A small helical binder for a cyclic nucleotide-binding protein

A methionine lay on an exposed strand of our target, offering a partner both a backbone to pair with and a greasy side chain to cover. The target was a cyclic nucleotide-binding protein from Pseudomonadota, possibly just one domain of it, and its partner was a 67-residue minibinder. All the structures and binding effects here came from calculation, with none from experiment.

The target sequence: MDKSALFLEQFAKNAPLIGGLFHGLAHEELGELVGLSEMAVFDGGAEVFREGDAGDTMYVVISGKFAVTRLDALGNEVRLATVGDGEAFGEIVLLEHVRRTATVRALIPSVALCFGRQALEHLPGLTMKLYQNMVLMLARRLRLTTDELLLQETQRRRAAGETGQAAES

The starting binder: MAKKVKLSNFNFDPHEGYRKAKKEFKKAEKEYKKSGGKKAIPLAKARRKFLQALFNALKEEAKKLLQ

Predicted structure:
């Protein structure tokens, strides 16, 4: 089993504690965040948002399963990830002013906690802690992606080296 | 598309584990402050227990919304 599978297994094991997103929050801060939040209910197959949409909300899965997809150069949807209980998605638009970078769709009937930029503007101390936790989450995702790319590049070089004896200088 | 329900209207206190975990978390926060930060492990444990209780309460409310 590679490191990516182990990380995903450990992350899923901690999902009921809402991962690291709420790390370090005081009980009053958690109450304020929940009070400013909504529960969004999705039927199976429902689209939460589409790649290229404007948006200003992020989601934390309470119950269910969502697929994260993007279009490839040929117009086909490619599944990038599946997001389950306690995991977050849609956070990029809170960190920078960009359009949605992927399409997210519920795979089964699902419920997510959602909150937006305007709600966070009322709670600047809480917002700083959340942004810090989001940065740590994204850093972990980047590390895993980098490890996978390094492994793939090693395999590509090995294949190229096996055929590189035919190459001319 | 999505049905949205504001959580400001929810009362989580009837969820049995929620109220107890909240009290313990508040107590651990006070003990941590009084100790000058020495009781960090009890605070972390109480926070995780409260987060689990909060998440369980949210899941119970979510079941009602899916029915």
């Amino acid at each position: 089993m590679d490191k990516s599978a182990l990380f995903l297994e450990q992350f899923a094991k901690n999902a009921p504690l809402i991962g690291g997103l709420f790390h370090g929050l005081a009980h009053e801060e958690l109450g304020e965040l929940v009070g400013l939040s909504e529960m969004a209910v999705f039927d199976g197959g429902a689209e939460v948002f589409r790649e290229g949409d404007a948006g200003d909300t992020m989601y934390v899965v309470i119950s269910g399963k969502f697929a994260v997809t993007r279009l490839d150069a040929l117009g086909n949807e490619v599944r990038l990830a599946t997001v389950g209980d306690g995991e977050a998605f849609g956070e990029i638009v809170l960190l920078e002013h960009v359009r949605r970078t992927a399409t997210v769709r519920a795979l089964i009937p699902s419920v997510a906690l959602c909150f937006g930029r305007q709600a966070l503007e009322h709670l600047p101390g809480l917002t700083m802690k959340l942004y810090q936790n989001m940065v740590l989450m994204l850093a972990r995702r980047l590390r895993l992606t980098t490890d996978e790319l390094l492994l793939q590049e090693t395999q590509r070089r090995r294949a190229a080296g096996e055929t590189g004896q035919a190459a001319e200088s | 598309m999505a049905k949205k329900v504001k959580l400001s209207n929810f009362n989580f206190d009837p969820h049995e584990g929620y109220r107890k975990a909240k009290k313990e978390f508040k107590k651990a926060e006070k003990e941590y402050k009084k100790s000058g930060g020495k009781k960090a492990i009890p605070l972390a444990k109480a926070r995780r227990k409260f987060l689990q209780a909060l998440f369980n309460a949210l899941k119970e409310e979510a079941k009602k919304l899916l029915q």

The binder's short strand paired with the target's Ser37, Met39 and Val41. Its first helix met the target's His27, and its second ran across Leu30 and Ile62. Each candidate was compared with the reference, the best design up to that point. Substitutions are always in the binder, and the residues they touch belong to the target.

We began with Lys6Glu and Glu61Lys. The binder's Lys6 lay against Glu38, while its Glu61 grazed Met39. This candidate was a poorer predicted binder. The new lysine rested on Met39, but the new glutamate put a negative charge beside Glu38, and that repulsion may have been the cost.

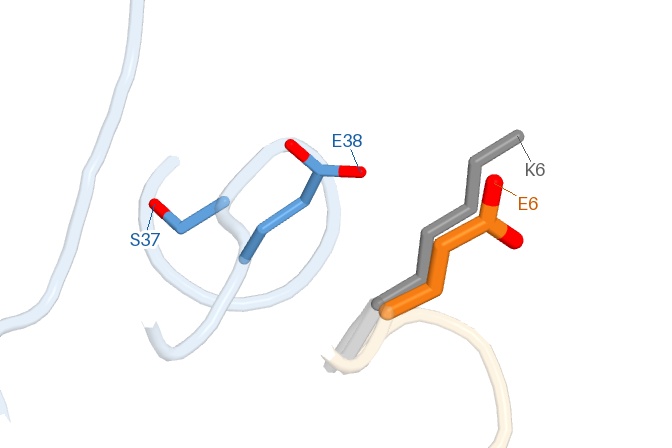
Lys6Glu near the target's Ser37 and Glu38, with the old side chain gray, the new one orange and target residues blue. Throughout, dashed lines are the polar contacts of just the one model drawn; only those that persist from model to model count as bonds in the text.

Next came Arg47Met and Phe50Leu. The arginine touched Gly24 and hydrogen-bonded to the backbone of Leu25, and the phenylalanine covered Leu30. Predicted binding was greatly reduced, and the binder could not be placed reliably. Methionine cannot donate that side-chain bond and leucine offers less surface, so either might have mattered.

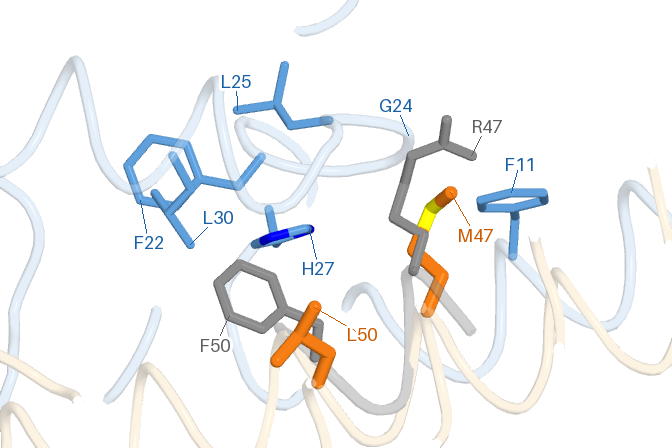
Arg47Met and Phe50Leu with the target's Gly24, Leu25 and Leu30.

Lys6Gln, Lys22Tyr and Glu29Arg altered the lysine beside Glu38, a lysine skimming His27, and a glutamate hydrogen-bonded to both His27's side chain and its backbone. The calculation strongly disfavored them, again without a trustworthy arrangement. Arginine cannot accept hydrogen bonds as glutamate does, which made position 29 a suspect.

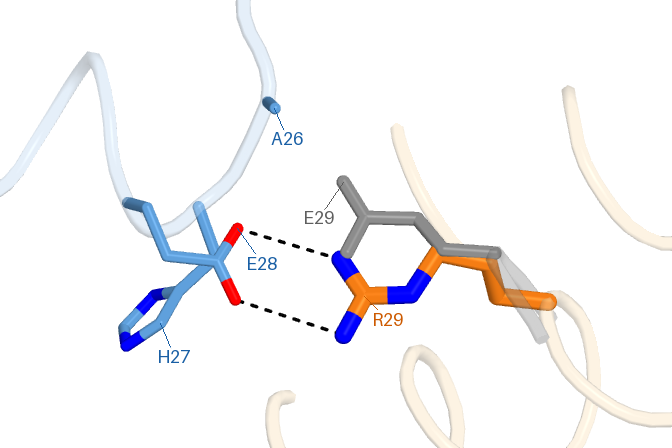
Glu29Arg near the target's Ala26, His27 and Glu28.

Then we had Lys3Arg and Leu7Val. The lysine paired through its backbone with Val41; the leucine did so with Ser37, while touching Val34, Glu38, Met39 and Leu113. The candidate was predicted to bind more tightly and became the reference. Both backbone bonds survived, and the arginine also leaned on Val41. Valine gave up Met39 and Leu113, but the binder's Phe10 now reached Met39. Perhaps the smaller residue made room, though neither substitution was tested alone.

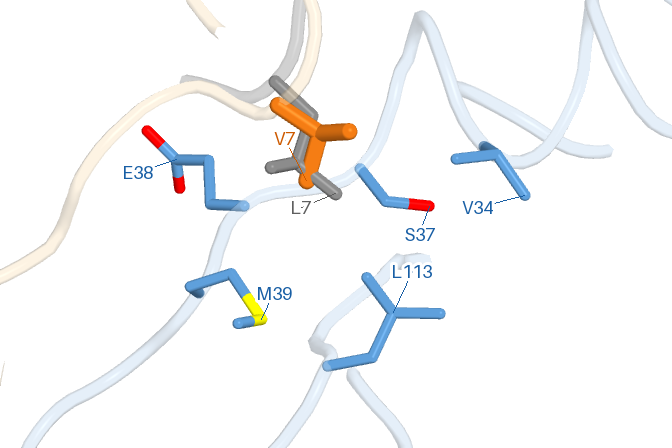
Leu7Val with the target's Val34, Ser37, Glu38, Met39 and Leu113.

Ala2Pro, Lys4Leu and Arg48Glu followed. The alanine touched Phe42, the lysine lay over Glu38 and Ala40, and the arginine had no lasting partner. Predicted binding was essentially unchanged. Proline and leucine kept the same neighbors, and the glutamate met Ile18 to no evident benefit.

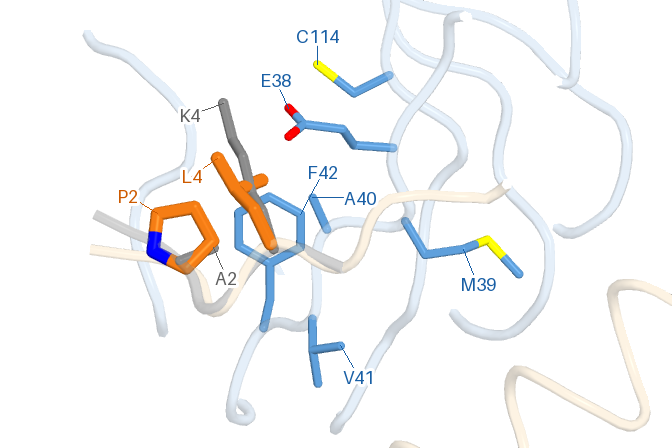
Lys4Leu and Ala2Pro along the target's Glu38, Ala40 and Phe42.

Ala2Pro, at the Phe42 contact, was then paired with Asn9Pro, at a loop position without steady target contact. Together they were expected to reduce affinity. The binder's Val7 lost its packing with Ser37, and its Phe10 left Met39. Proline restricts the backbone, so at position 9 it may have reshaped the loop.

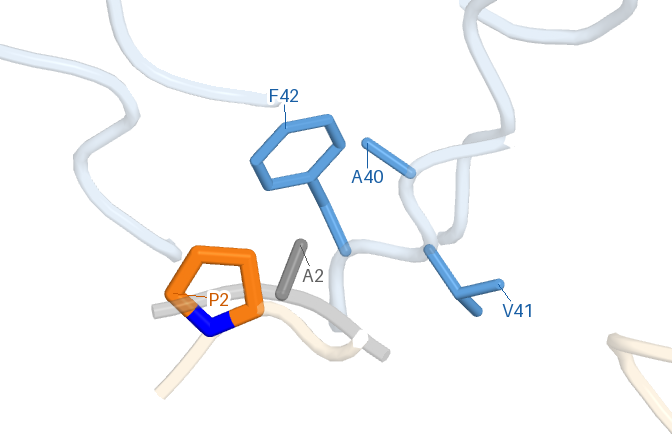
Ala2Pro beside the target's Val41 and Phe42.

Asn9Pro with Arg48Glu replaced two residues that had no consistent hold on the target. This candidate was predicted to bind more weakly. The glutamate only brushed Ile18, and the binder's Val7 again loosened from Ser37, pointing toward the shared proline.

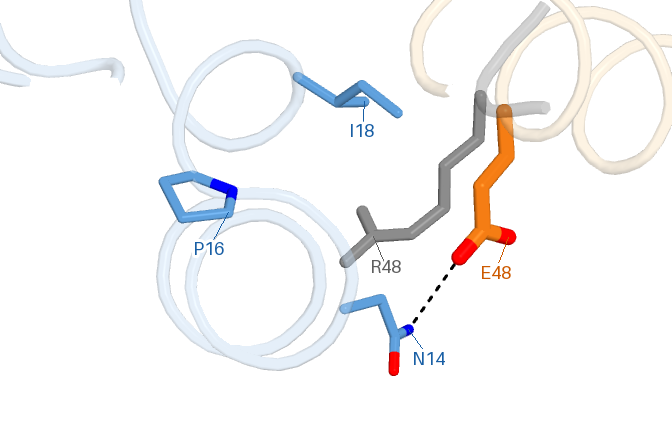
Arg48Glu near the target's Asn14 and Ile18.

Another candidate combined Ala2Pro, Pro14Lys and Lys26Ile. The alanine sat on Phe42, the proline was clear of the target, and the lysine lay against His27. It was a better predicted binder, and all three were carried into the new reference. The substituted positions gained no partners, but the binder's second helix did: Ala44 met the target's Gln10, Arg48 its Asn14, and Leu58 its Leu113. Isoleucine may have suited the histidine ring, or losing Pro14 may have let the helices settle; the contacts did not say which.

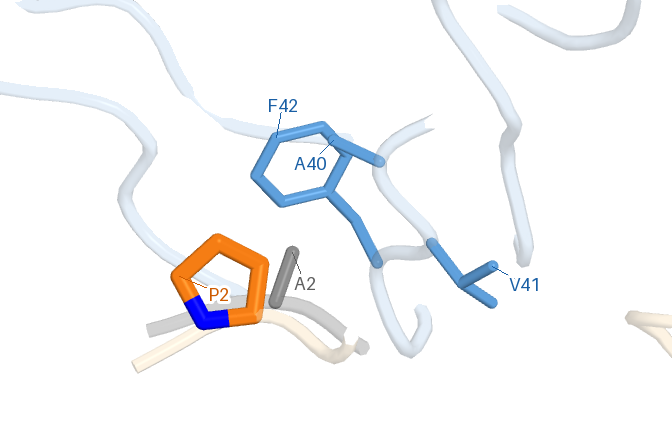
Ala2Pro with the target's Ala40, Val41 and Phe42.

On that background came Asn9Pro, Arg48Glu and Leu58Met. The asparagine was free, the arginine touched Asn14 near the like-charged Lys13, and the leucine contacted Met39, Ile62 and Leu113. The calculation disfavored the set. Methionine kept the leucine's partners, the glutamate shifted to Ile18, and the binder's Ala44 left Gln10. Proline at position 9 was once more the common thread.

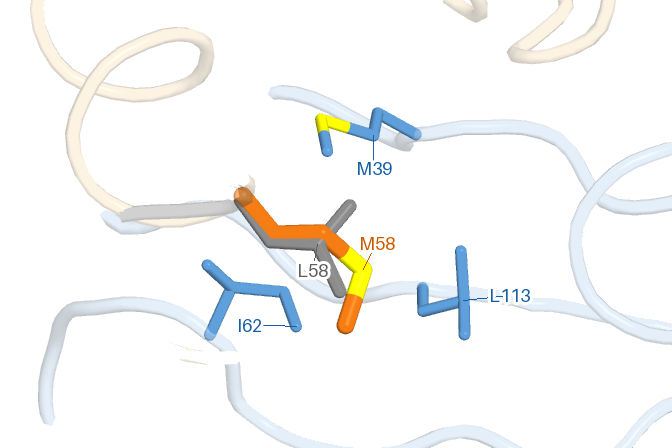
Leu58Met among the target's Met39, Ile62 and Leu113.

Lys4Leu and Ala40Ile changed the binder's lysine over Glu38 and an alanine just within reach of Leu6. Expected affinity stayed about level, so the reference stood. Isoleucine met the target's Lys3 and Leu6, but extra contact at this rim apparently counted for little.

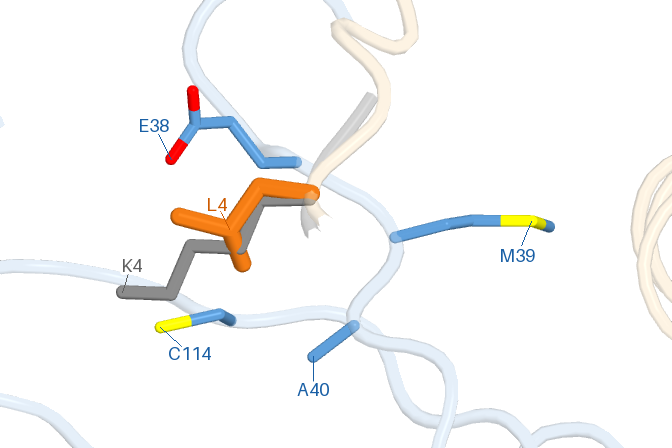
Lys4Leu over the target's Glu38 and Ala40.

Arg3Lys, Phe10Asp and Glu29Gln involved the binder's contacts with Val41, Met39 and His27, respectively. The result was a far poorer predicted binder. Lysine preserved the strand pairing, but aspartate abandoned Met39. Glutamine kept the bond to His27's backbone and traded the one to its side chain for a bond to Glu28. Losing hydrophobic cover and the grip on the histidine could both have contributed.

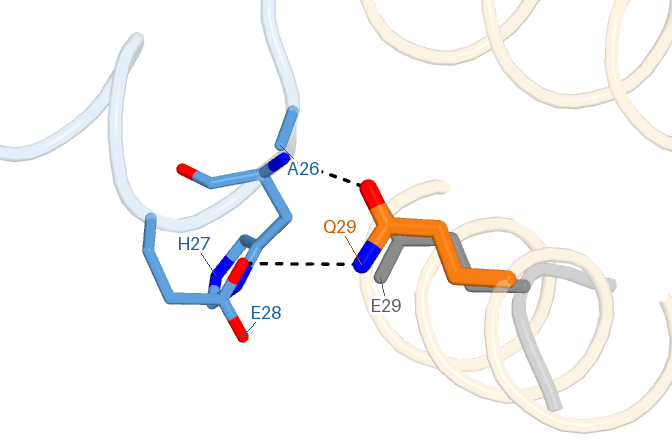
Glu29Gln with the target's Ala26, His27 and Glu28.

With Lys22Leu, Ala40Ile and Leu58Met, the old residues lightly touched His27, lightly touched Leu6, and sat among Met39, Ile62 and Leu113, in that order. The calculation showed no real preference. The first two contacts firmed up and methionine added Val34, suggesting that these sites tolerated such hydrophobic residues without rewarding them.

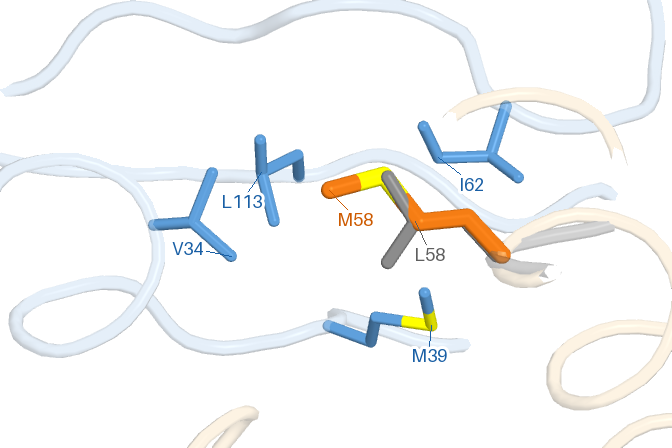
Leu58Met with the target's Val34, Met39, Ile62 and Leu113.

Glu29Asn, Arg48Ser and Leu54Ile replaced the residues bonded to His27, touching Asn14 and grazing Val34. Predicted binding fell sharply. Isoleucine found Leu30, but neither asparagine nor serine held a contact, and the binder's Ile26 slipped off His27. Asparagine was probably too short to bridge the gap.

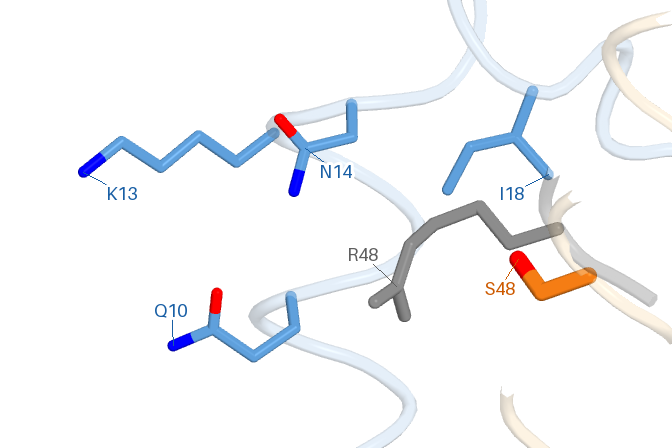
Arg48Ser near the target's Lys13 and Asn14.

Lys4Leu and Arg48Glu then came as a pair, at the contacts with Glu38 and Ala40 and with Asn14. Predicted binding barely moved. Leucine kept its neighbors, while glutamate had no stable partner. Relieving the like-charge pairing with Lys13 brought no net gain, and the Asn14 contact seemed dispensable.

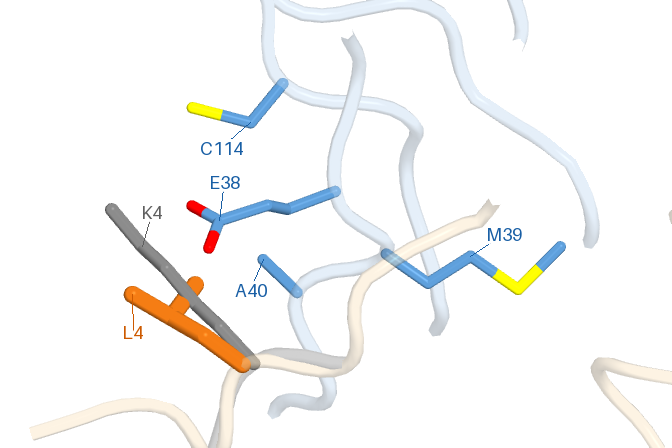
Lys4Leu beside the target's Glu38, Met39 and Ala40.

Lys4Leu was also combined with Leu58Met, changing the lysine on the strand and the leucine over Met39, Ile62 and Leu113. This was a comparable predicted binder. The old contacts persisted and methionine again reached Val34, consistent with room for a flexible hydrophobic chain.

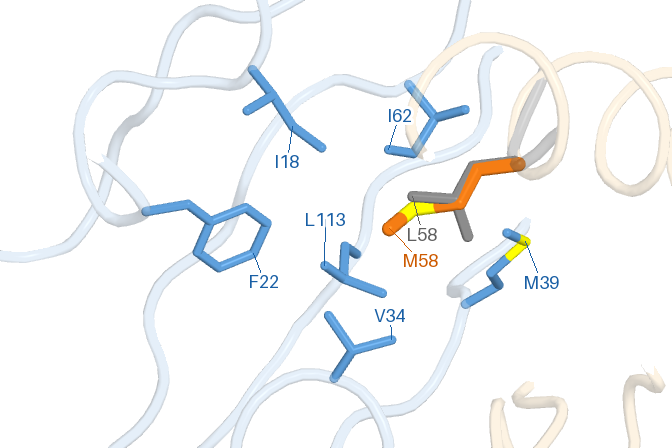
Leu58Met near the target's Val34, Met39 and Leu113.

Val7His, Phe12Val and Leu54His all concerned the target's Val34. The valine pressed against it and bonded to Ser37's backbone, and the other two barely reached it. The candidate was predicted to bind much more weakly. His7 lost the backbone bond, Val12 made no steady contact, and His54 met Leu30. Polar rings plausibly suited this greasy patch poorly.

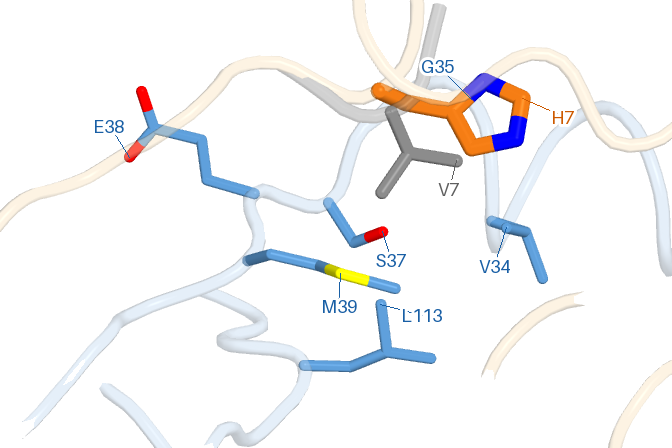
Val7His near the target's Val34, Ser37 and Glu38.

Next were Lys4Glu, Leu51Trp and Leu58Tyr. The lysine lay over Glu38, Leu51 nestled among Ile18, Phe22 and Leu30, and Leu58 covered Met39, Ile62 and Leu113. These were expected to reduce affinity greatly. The aromatics kept those partners, but glutamate faced the like-charged Glu38, and the binder's second helix lost Gln10 and Asn14. Repulsion, excess bulk or both may have been responsible.

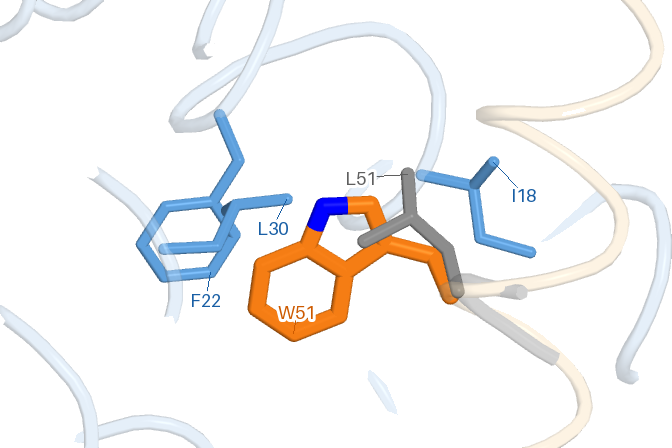
Leu51Trp among the target's Ile18, Phe22 and Leu30.

Arg3Thr, Lys22Glu and Arg47Tyr replaced residues paired with Val41, skimming His27 and bonded to Leu25's backbone. The calculation was heavily against this candidate. Threonine kept the pairing and the new glutamate bonded to His27, but the binder's Glu29 lost its bond to that side chain. Tyrosine turned to Phe11 and the backbone of Phe22. The new bonds apparently could not replace the old.

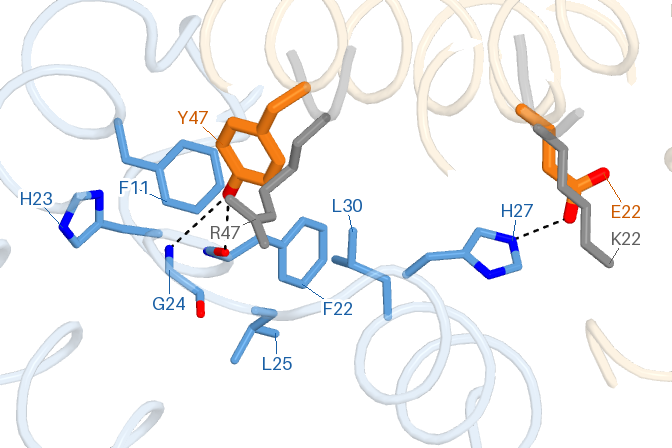
Arg47Tyr and Lys22Glu with the target's Phe11, Phe22, Leu25 and His27.

Lys6Ala, Glu29Asp and Phe55Ile changed a lysine now only brushing Ser37 and Glu38, the glutamate holding His27, and a ring lying on Ile62, Asp85 and Gly86. Predicted binding was much reduced. Aspartate lost His27 and sat near the negative Glu28, while isoleucine left the ring's site for Leu17. Charge without reach seemed insufficient at position 29, although the missing ring might have mattered as much.

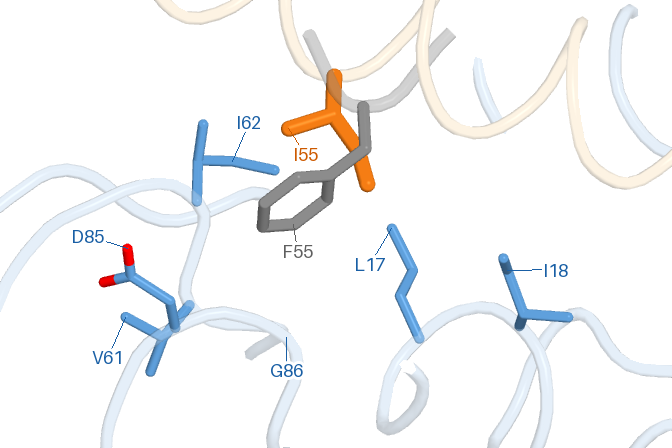
Phe55Ile with the target's Leu17, Ile62, Asp85 and Gly86.

The best design overall therefore carried Ala2Pro, Lys3Arg, Leu7Val, Pro14Lys and Lys26Ile. It was a better predicted binder than the start, with a confidently modelled interface.

Its sequence: MPRKVKVSNFNFDKHEGYRKAKKEFIKAEKEYKKSGGKKAIPLAKARRKFLQALFNALKEEAKKLLQ

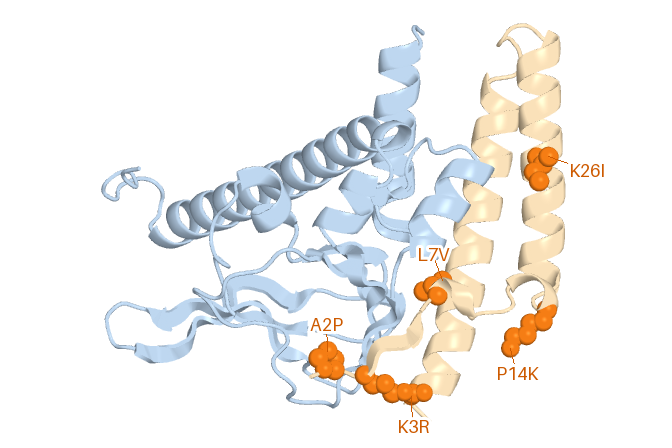
The final complex, with the target pale blue, the binder pale orange and the side chains that differ from the start as orange spheres.

So what did this target want? Because substitutions came in groups, the lessons remain inferences. The predictions favored backbone pairing from binder positions 3, 5 and 7 to the target's Val41, Met39 and Ser37, with a compact valine at 7 and phenylalanine at 10 covering Met39. They favored glutamate at binder position 29 to hold His27, and arginine at 47 to reach Leu25's backbone; every candidate that replaced either fared far worse. Along the binder's second helix they favored phenylalanines at 50 and 55, leucine at 51, and leucine or methionine at 58, over the hydrophobic surface of Leu30, Ile62 and Met39. The binder's Lys59, never varied, formed a salt bridge with the target's Asp85.

The predictions were largely indifferent to leucine at binder position 4, isoleucine at 40 and glutamate at 48. They went against candidates with acidic residues facing the target's Glu38, proline at binder position 9, polar residues at 7 or 10, or large aromatics at 51 and 58.